A tryptophan near the end of a short helix marks this site on a peptidoglycan binding-like domain-containing protein from Streptomyces sp. NTH33. The binder is a nanobody, numbered sequentially along its chain rather than by an antibody scheme.

Target: MPADPDGPGTLREGGTGPDVAELQQRLLRVPDVYRDGSTGGHYDSTLKAAVARFQLWYGISGDETGVYGDDTRRALESRTTLDDG

Starting nanobody: QVQLVETGGGLVQAGGSLRLSCAASGNISSIKITGWFRQAPGKQRELVAAINTYGNTEYADSVKGRFTISRDNTKGSVYLQMNSLKPEDTAVYYCAAQSRFGPPGRYDYWGRGTQVTVSS

The predicted pose of the binder on its target:
């Protein structure tokens, strides 16, 4: 059972907030995917391109290109750690 | 080993279209990503578009909305449909591939290139 069945877990272009900022922080830890990227919590076209590159390079098949869904999140979180809660 | 051969280049008027094809032979099951690069005289080679076996794609900002990369999953052939061509698109276009055995982002296999010339 999902912990929040009524809310979106997926992040996409146009989104904002601390979840987007966490995505940005994690992508900066992956080599060459999000060069010079912002961590300001805005899912802009630059972040969309970075998510698409991550999906392309790591073969993420379950999510729409450029959209941070469950499969992309799982792959990114498994490759990165954030120590600053 | 993998060999890549580009076809479809040529001379076209601004506003026109071309379709490039990249045929792969050899150990094609080792290819995870195929991309198109271009190099204009006096400029650095740049990525134009890339596609993996799942259909994820990436495009350079300068070609978004005008170019489309696609893949024939049966043959492993990769295509670049180039619409609304501009003189600035004039370059040698190279097909390149990343092996599933190499590090992410490294293109180890390269074709010989095909010239695309866009006249005004």
């Amino acid at each position: 059972m999902p912990a929040d069945p009524d809310g979106p877990g997926t992040l996409r272009e146009g989104g904002t907030g601390p979840d987007v900022a966490e995505l940005q922080q994690r992508l900066l830890r992956v080599p060459d995917v999000y060069r010079d990227g912002s961590t300001g919590g805005h899912y802009d076209s630059t972040l969309k391109a970075a998510v698409a590159r991550f999906q392309l390079w790591y073969g993420i098949s379950g999510d729409e290109t450029g959209v941070y869904g469950d499969d992309t999140r799982r792959a990114l979180e498994s490759r990165t750690t954030l120590d600053d809660g | 080993q993998v060999q890549l051969v580009e076809t479809g280049g040529g001379l076209v008027q601004a506003g026109g279209s071309l379709r490039l094809s990249c045929a792969a032979s050899g150990n094609i099951s080792s290819i995870k990503i195929t991309g198109w690069f271009r190099q204009a005289p006096g400029k650095q080679r740049e990525l134009v578009a890339a596609i993996n076996t799942y259909g994820n794609t990436e495009y350079a900002d300068s070609v978004k909305g005008r170019f489309t990369i696609s893949r024939d999953n049966t043959k492993g052939s990769v295509y670049l449909q180039m619409n609304s061509l501009k003189p600035e698109d004039t370059a040698v276009y190279y097909c390149a591939a990343q092996s599933r055995f190499g590090p992410p982002g490294r293109y180890d296999y390269w074709g010989r290139g095909t010239q695309v010339t866009v006249s005004s």

The site comprises that tryptophan, Trp57, its helix (Ala52 to Tyr58) and the following loop (Gly59 to Thr65). All structures and binding changes here are computed, not measured. Each trial alters the reference, the best design so far, and its substitutions are discarded unless it becomes the new reference.

## Trial 1

In p.Ile33Leu/p.Asn56Arg/p.Glu58Met, binder Ile33 initially rests on target Leu56 and Trp57, binder Asn56 hydrogen-bonds to the target's Ile60 backbone, and binder Glu58 forms a salt bridge with target Arg53. The substitutions render the binder far less potent in prediction. No reliable pose emerges, possibly because both polar links are disturbed.

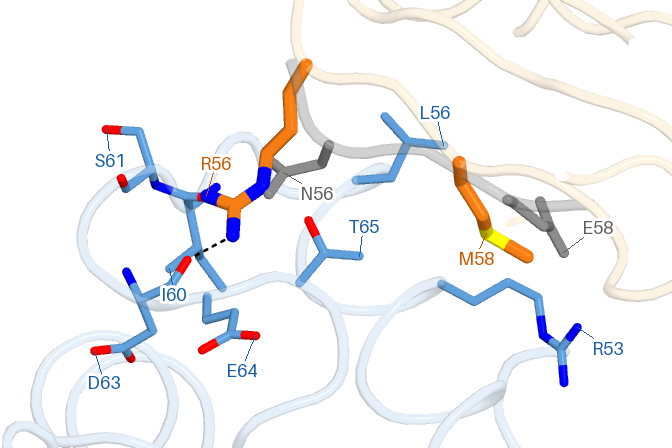
Substitutions p.Asn56Arg/p.Glu58Met near target Arg53, Leu56 and Ile60, with old side chains gray, new ones orange and target residues blue. Throughout, dashed lines are the polar contacts of just the one model drawn; the text counts only contacts that most of the models share.

## Trial 2

Next, p.Ile33Val/p.Tyr54Phe/p.Asn56Trp revisits binder positions 33 and 56 and alters Tyr54, which lies against target Gly59 and Ser61. This greatly weakens predicted binding. The placement is uncertain; tryptophan may be too bulky for the asparagine's spot, though no substitution is isolated.

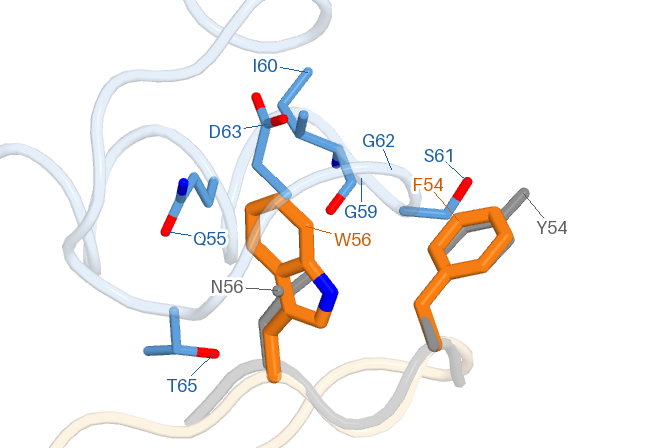
Substitutions p.Tyr54Phe/p.Asn56Trp on the earlier pose, near target Gly59, Ile60 and Ser61.

## Trial 3

Trial p.Ile33Asp/p.Ile51Thr/p.Glu58Gln changes three binder residues touching target Leu56, Ile51 only faintly. Computationally, the variant binds very unfavorably compared with the reference. It finds no convincing pose, plausibly because a charge now faces hydrophobic residues while the salt bridge loses its acid.

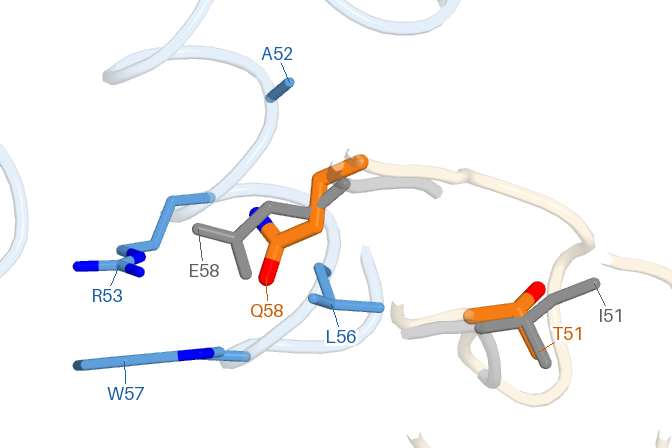
Substitutions p.Ile51Thr/p.Glu58Gln on the earlier pose, near target Arg53 and Leu56.

## Trial 4

In p.Ile33Val/p.Ala50Phe/p.Gly105Leu, the Ile33 change accompanies those of binder Ala50 and Gly105, which graze target Leu56 and Trp57 respectively. Predicted potency falls sharply. The complex is poorly defined, and the two enlarged side chains may crowd the helix.

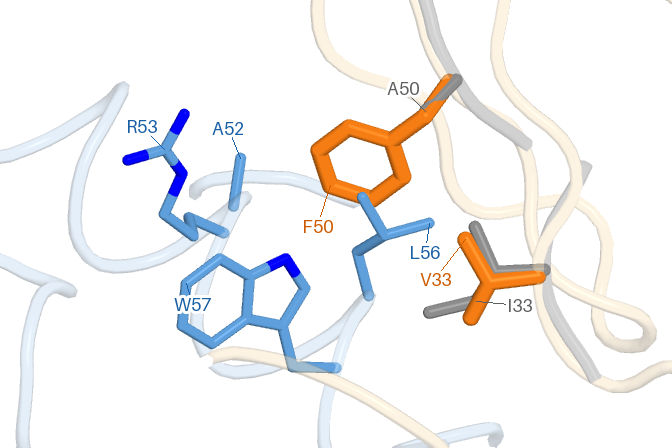
Substitutions p.Ile33Val/p.Ala50Phe on the earlier pose, near target Leu56 and Trp57.

## Trial 5

The pair p.Lys32Ala/p.Arg100Ile replaces binder Lys32, hydrogen-bonded to the target's Trp57 backbone, and Arg100, which has no lasting contact. It severely weakens modelled binding. No dependable arrangement appears; alanine cannot supply a side-chain hydrogen bond, but either change could be responsible.

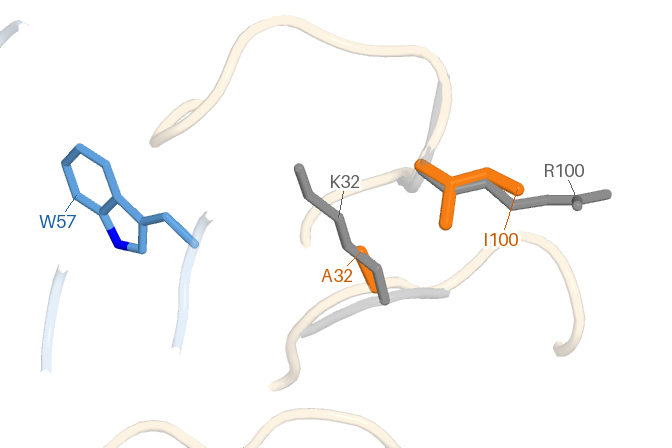
Substitutions p.Lys32Ala/p.Arg100Ile on the earlier pose, with target Trp57.

## Trial 6

Trial p.Lys32Arg/p.Ile33Val/p.Asp108Ser alters both CDR1 residues touching target Trp57, plus binder Asp108, which makes no steady contact. Computationally, this binder compares favorably and becomes the reference. Binder Arg32 only brushes Trp57, Val33 keeps just the target Leu56 contact, and Ser108 stays unengaged. These sparser contacts do not explain the gain.

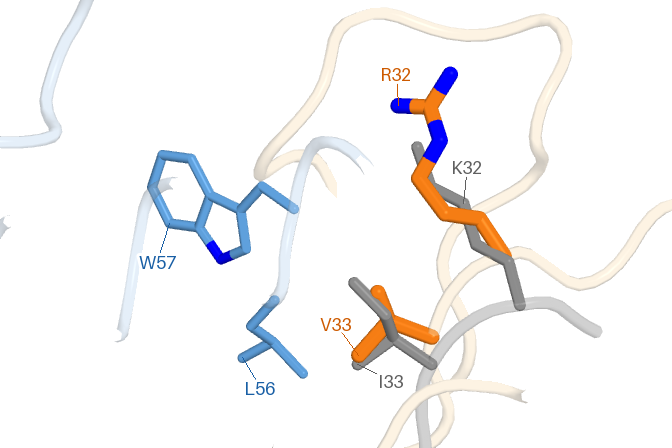
Substitutions p.Lys32Arg/p.Ile33Val beside target Leu56 and Trp57.

## Trial 7

With p.Arg32Leu/p.Arg100Ile/p.Ser108Asp, the binder exchanges the arginine brushing target Trp57 and two CDR3 residues without stable contacts. The model makes it far less potent, with no trustworthy pose. As in trial 5, positions 32 and 100 both lose positive charge, so their roles remain entangled.

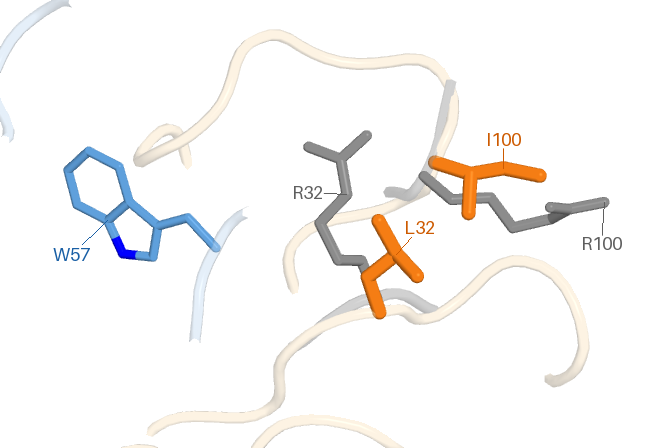
Substitutions p.Arg32Leu/p.Arg100Ile on the earlier pose, with target Trp57.

## Trial 8

In p.Ala50Ile/p.Asn52Arg, binder Ala50 initially skims target Leu56, while Asn52 nestles against it and hydrogen-bonds to its backbone. The pair greatly weakens predicted binding. Docking is unresolved, perhaps because neither larger residue fits so near the helix.

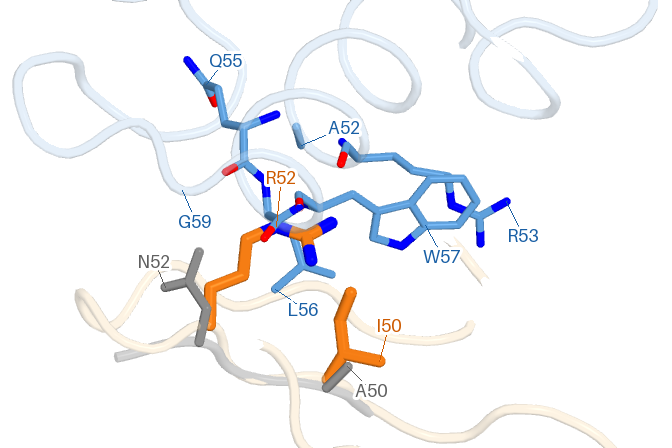
Substitutions p.Ala50Ile/p.Asn52Arg on the earlier pose, near target Gln55, Leu56 and Trp57.

## Trial 9

The single substitution p.Asn56Asp alters a binder residue lying against target Gln55 and Leu56. Computationally, it binds much less favorably than the reference. No clear pose survives. Aspartate keeps the size but trades a hydrogen-bond donor for negative charge, which probably suits neither the nearby target backbone nor target Asp63.

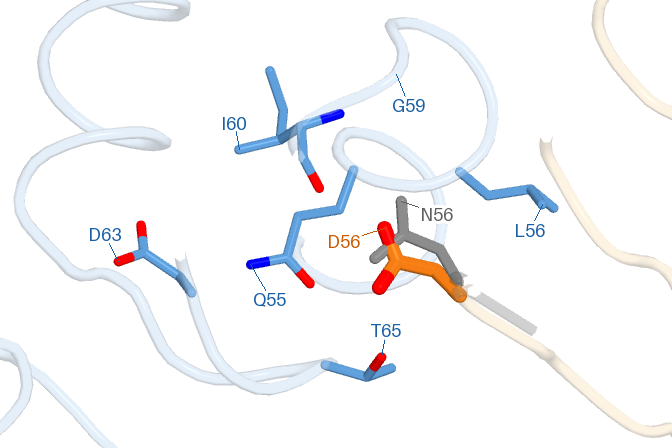
Substitution p.Asn56Asp on the earlier pose, near target Gln55, Leu56, Ile60 and Asp63.

## Trial 10

The pair p.Thr57His/p.Phe101Tyr changes binder Thr57, which grazes target Thr65, and Phe101, which has no steady contact. It renders the binder more potent in prediction and becomes the reference. Binder His57 now leans on Thr65, while Tyr101 remains unengaged. Binder Arg32 gains a hydrogen bond to the target's Trp57 backbone, and Val33 reaches that tryptophan. The added ring contact may help, though credit cannot be divided.

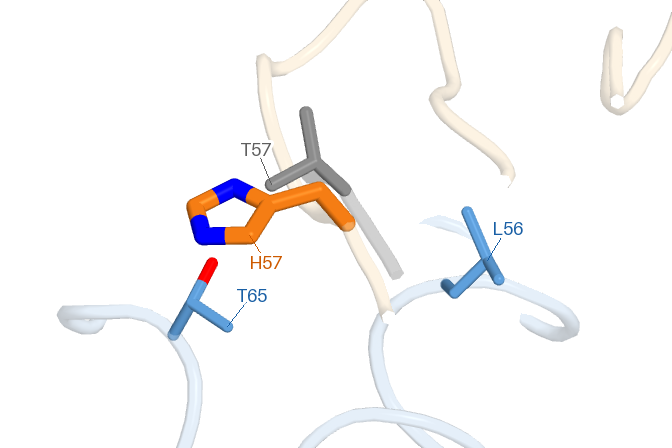
Substitution p.Thr57His near target Leu56 and Thr65.

## Trial 11

Alone, p.Glu58Ser replaces the binder glutamate that pairs with target Arg53 and touches Leu56. It drastically weakens computed binding. The binder has no settled position, suggesting that this acid anchors it; serine is short and uncharged.

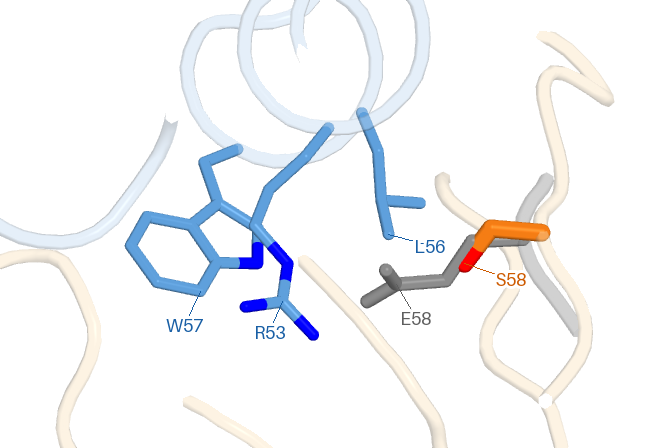
Substitution p.Glu58Ser on the earlier pose, near target Arg53 and Leu56.

## Trial 12

Substitution p.His57Tyr exchanges the binder ring resting on target Thr65. Computationally, the variant binds favorably and becomes the reference. Binder Tyr57 keeps that contact and Asn52 adds a hydrogen bond to the target's Gln55 backbone, although Arg32 loses its bond to target Trp57 and Val33 its contact there. The larger ring may cover Thr65 better.

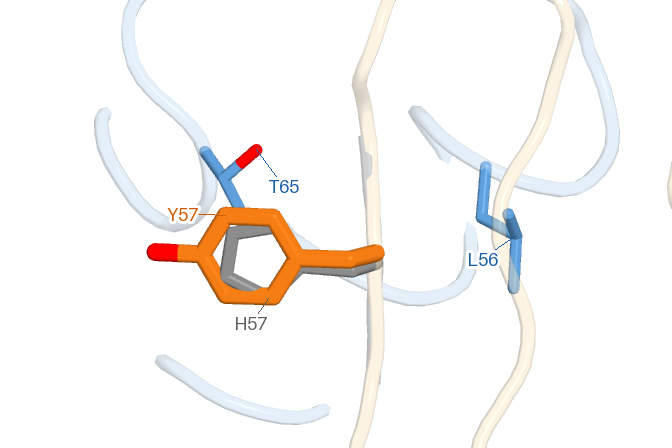
Substitution p.His57Tyr near target Leu56 and Thr65.

## Trial 13

Trial p.Ala50Asn/p.Asn52Phe/p.Tyr57His changes binder Ala50 beside target Leu56, Asn52 bonded to the target helix backbone, and Tyr57 on target Thr65. Predicted potency drops steeply, and the pose is unreliable. Histidine was accommodated earlier, so suspicion falls on crowding at 50 or phenylalanine's inability to hydrogen-bond at 52.

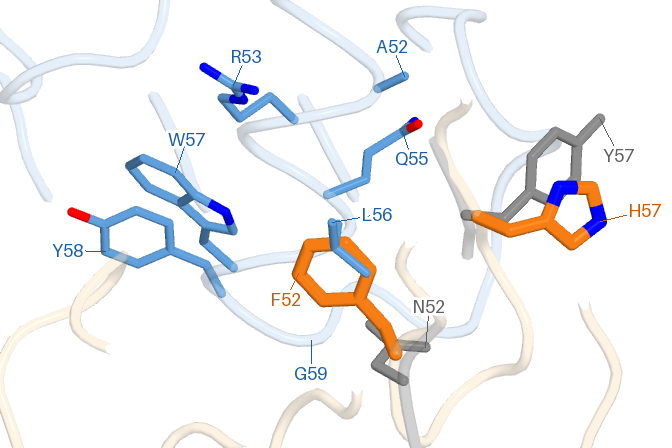
Substitutions p.Asn52Phe/p.Tyr57His on the earlier pose, near target Gln55, Leu56 and Trp57.

## Trial 14

Substitution p.Thr53Val alters a binder CDR2 residue with no persistent target contact. It strengthens predicted binding and becomes the reference. Val53 makes no steady contact either, but binder Arg32 and Val33 both settle against target Trp57, and Arg32 regains its backbone hydrogen bond. The effect seems indirect, perhaps through the positioning of CDR1.

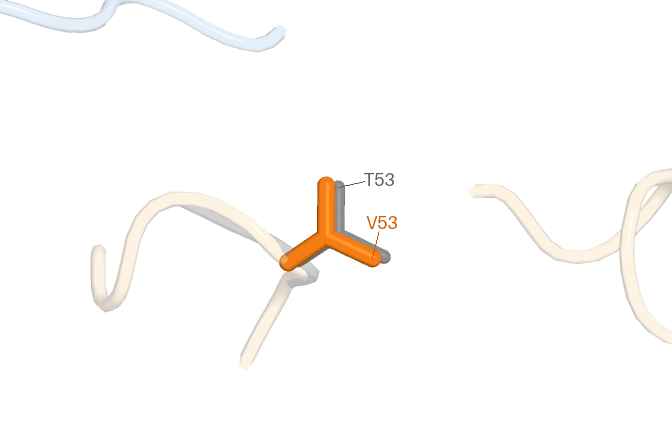
Substitution p.Thr53Val, with no target residue close enough to draw.

## Trial 15

In p.Tyr54Gln/p.Tyr57Arg/p.Glu58Val, the binder replaces two rings lying on the target loop and the partner of target Arg53. Computationally, it binds far less favorably. No credible complex forms. Losing the salt bridge could suffice, given trial 11, so little is learned about the rings.

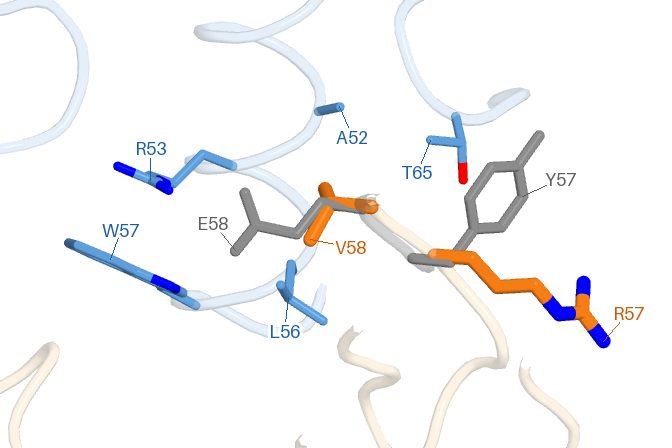
Substitutions p.Tyr57Arg/p.Glu58Val on the earlier pose, near target Arg53, Leu56 and Thr65.

## Trial 16

The pair p.Ile51Ser/p.Asn52Tyr changes binder Ile51, in marginal contact with target Leu56, and Asn52, bonded to that leucine's backbone. It renders the binder much less potent in the model. The placement is indeterminate, as with every bulky replacement of Asn52, although none was tested alone.

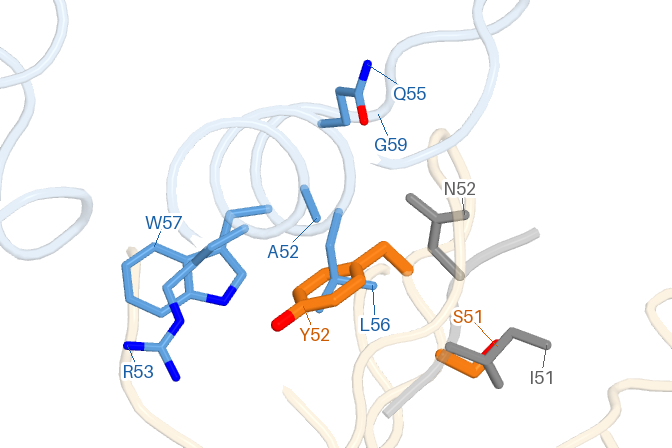
Substitutions p.Ile51Ser/p.Asn52Tyr on the earlier pose, near target Gln55, Leu56 and Trp57.

## Trial 17

On its own, p.Ala50Ile replaces the binder alanine skimming target Leu56. It greatly weakens predicted binding, leaving no well-defined pose. Together with the phenylalanine and asparagine variants, this suggests there is room only for a small residue.

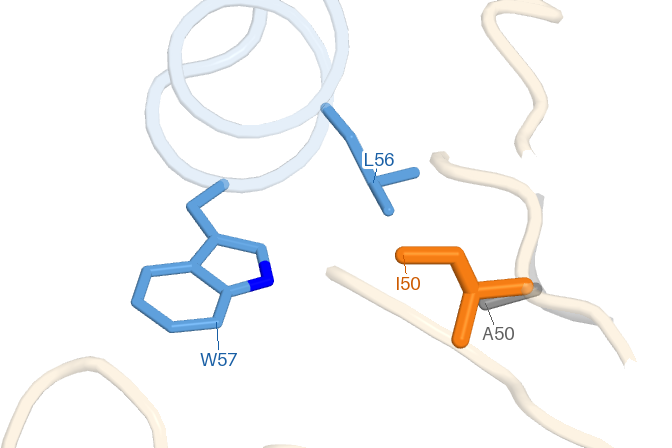
Substitution p.Ala50Ile on the earlier pose, near target Leu56 and Trp57.

## Trial 18

Substitution p.Val33Ile restores the original binder residue where valine contacts target Leu56 and Trp57. Computationally, it binds very unfavorably compared with the reference. Ile33 keeps both contacts, but binder Arg32 no longer lies against Trp57. The extra carbon may displace its neighbor, though this modest rearrangement hardly explains so large a loss.

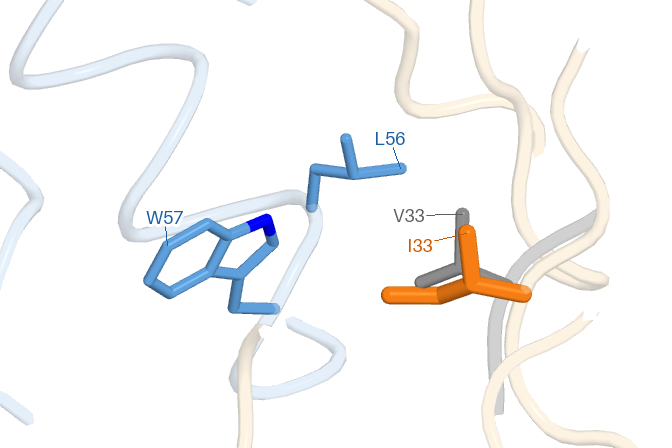
Substitution p.Val33Ile beside target Leu56 and Trp57.

## What the target wants

The best design comes from trial 14 and carries p.Lys32Arg/p.Ile33Val/p.Thr53Val/p.Thr57Tyr/p.Phe101Tyr/p.Asp108Ser. It is predicted to bind far better than the start, with a confidently modelled interface.

Final nanobody: QVQLVETGGGLVQAGGSLRLSCAASGNISSIRVTGWFRQAPGKQRELVAAINVYGNYEYADSVKGRFTISRDNTKGSVYLQMNSLKPEDTAVYYCAAQSRYGPPGRYSYWGRGTQVTVSS

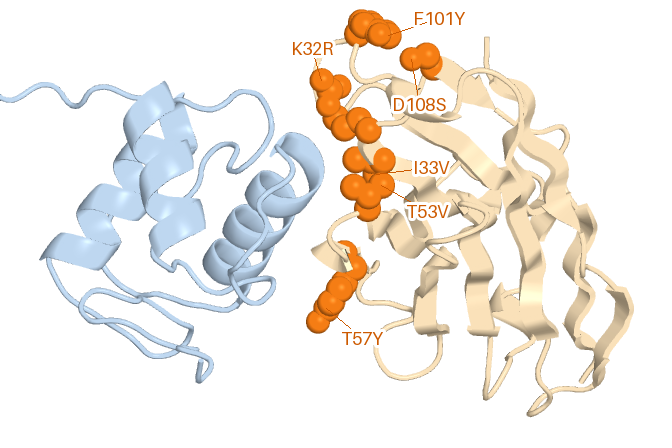
The final complex, with the target pale blue, the binder pale orange and side chains differing from the start as orange spheres.

The predictions favor a close fit around target Leu56 and Trp57, held by polar links. On the binder, that means Arg32 lying against the tryptophan and bonding to its backbone, a compact valine at 33, and a small alanine at 50. Binder Asn52 and Asn56 offer neutral amides to the target backbone at Leu56 and Ile60, while Glu58 supplies the acid for target Arg53.

At the edges, the models favor binder Tyr57 on target Thr65 and valine at binder position 53, which seems to act indirectly. Binder Tyr54 covers target Gly59 and Ser61, and Pro104 meets target Trp57 and Tyr58, though neither was tested alone.

The clearest things to avoid in the binder, by these predictions, are isoleucine at 33 beside Arg32, added bulk at 50, aspartate at 56 and loss of the acid at 58. Large residues at 52 or 56 and nonpolar ones at 32 also look unfavorable, but that evidence comes only from combined substitutions.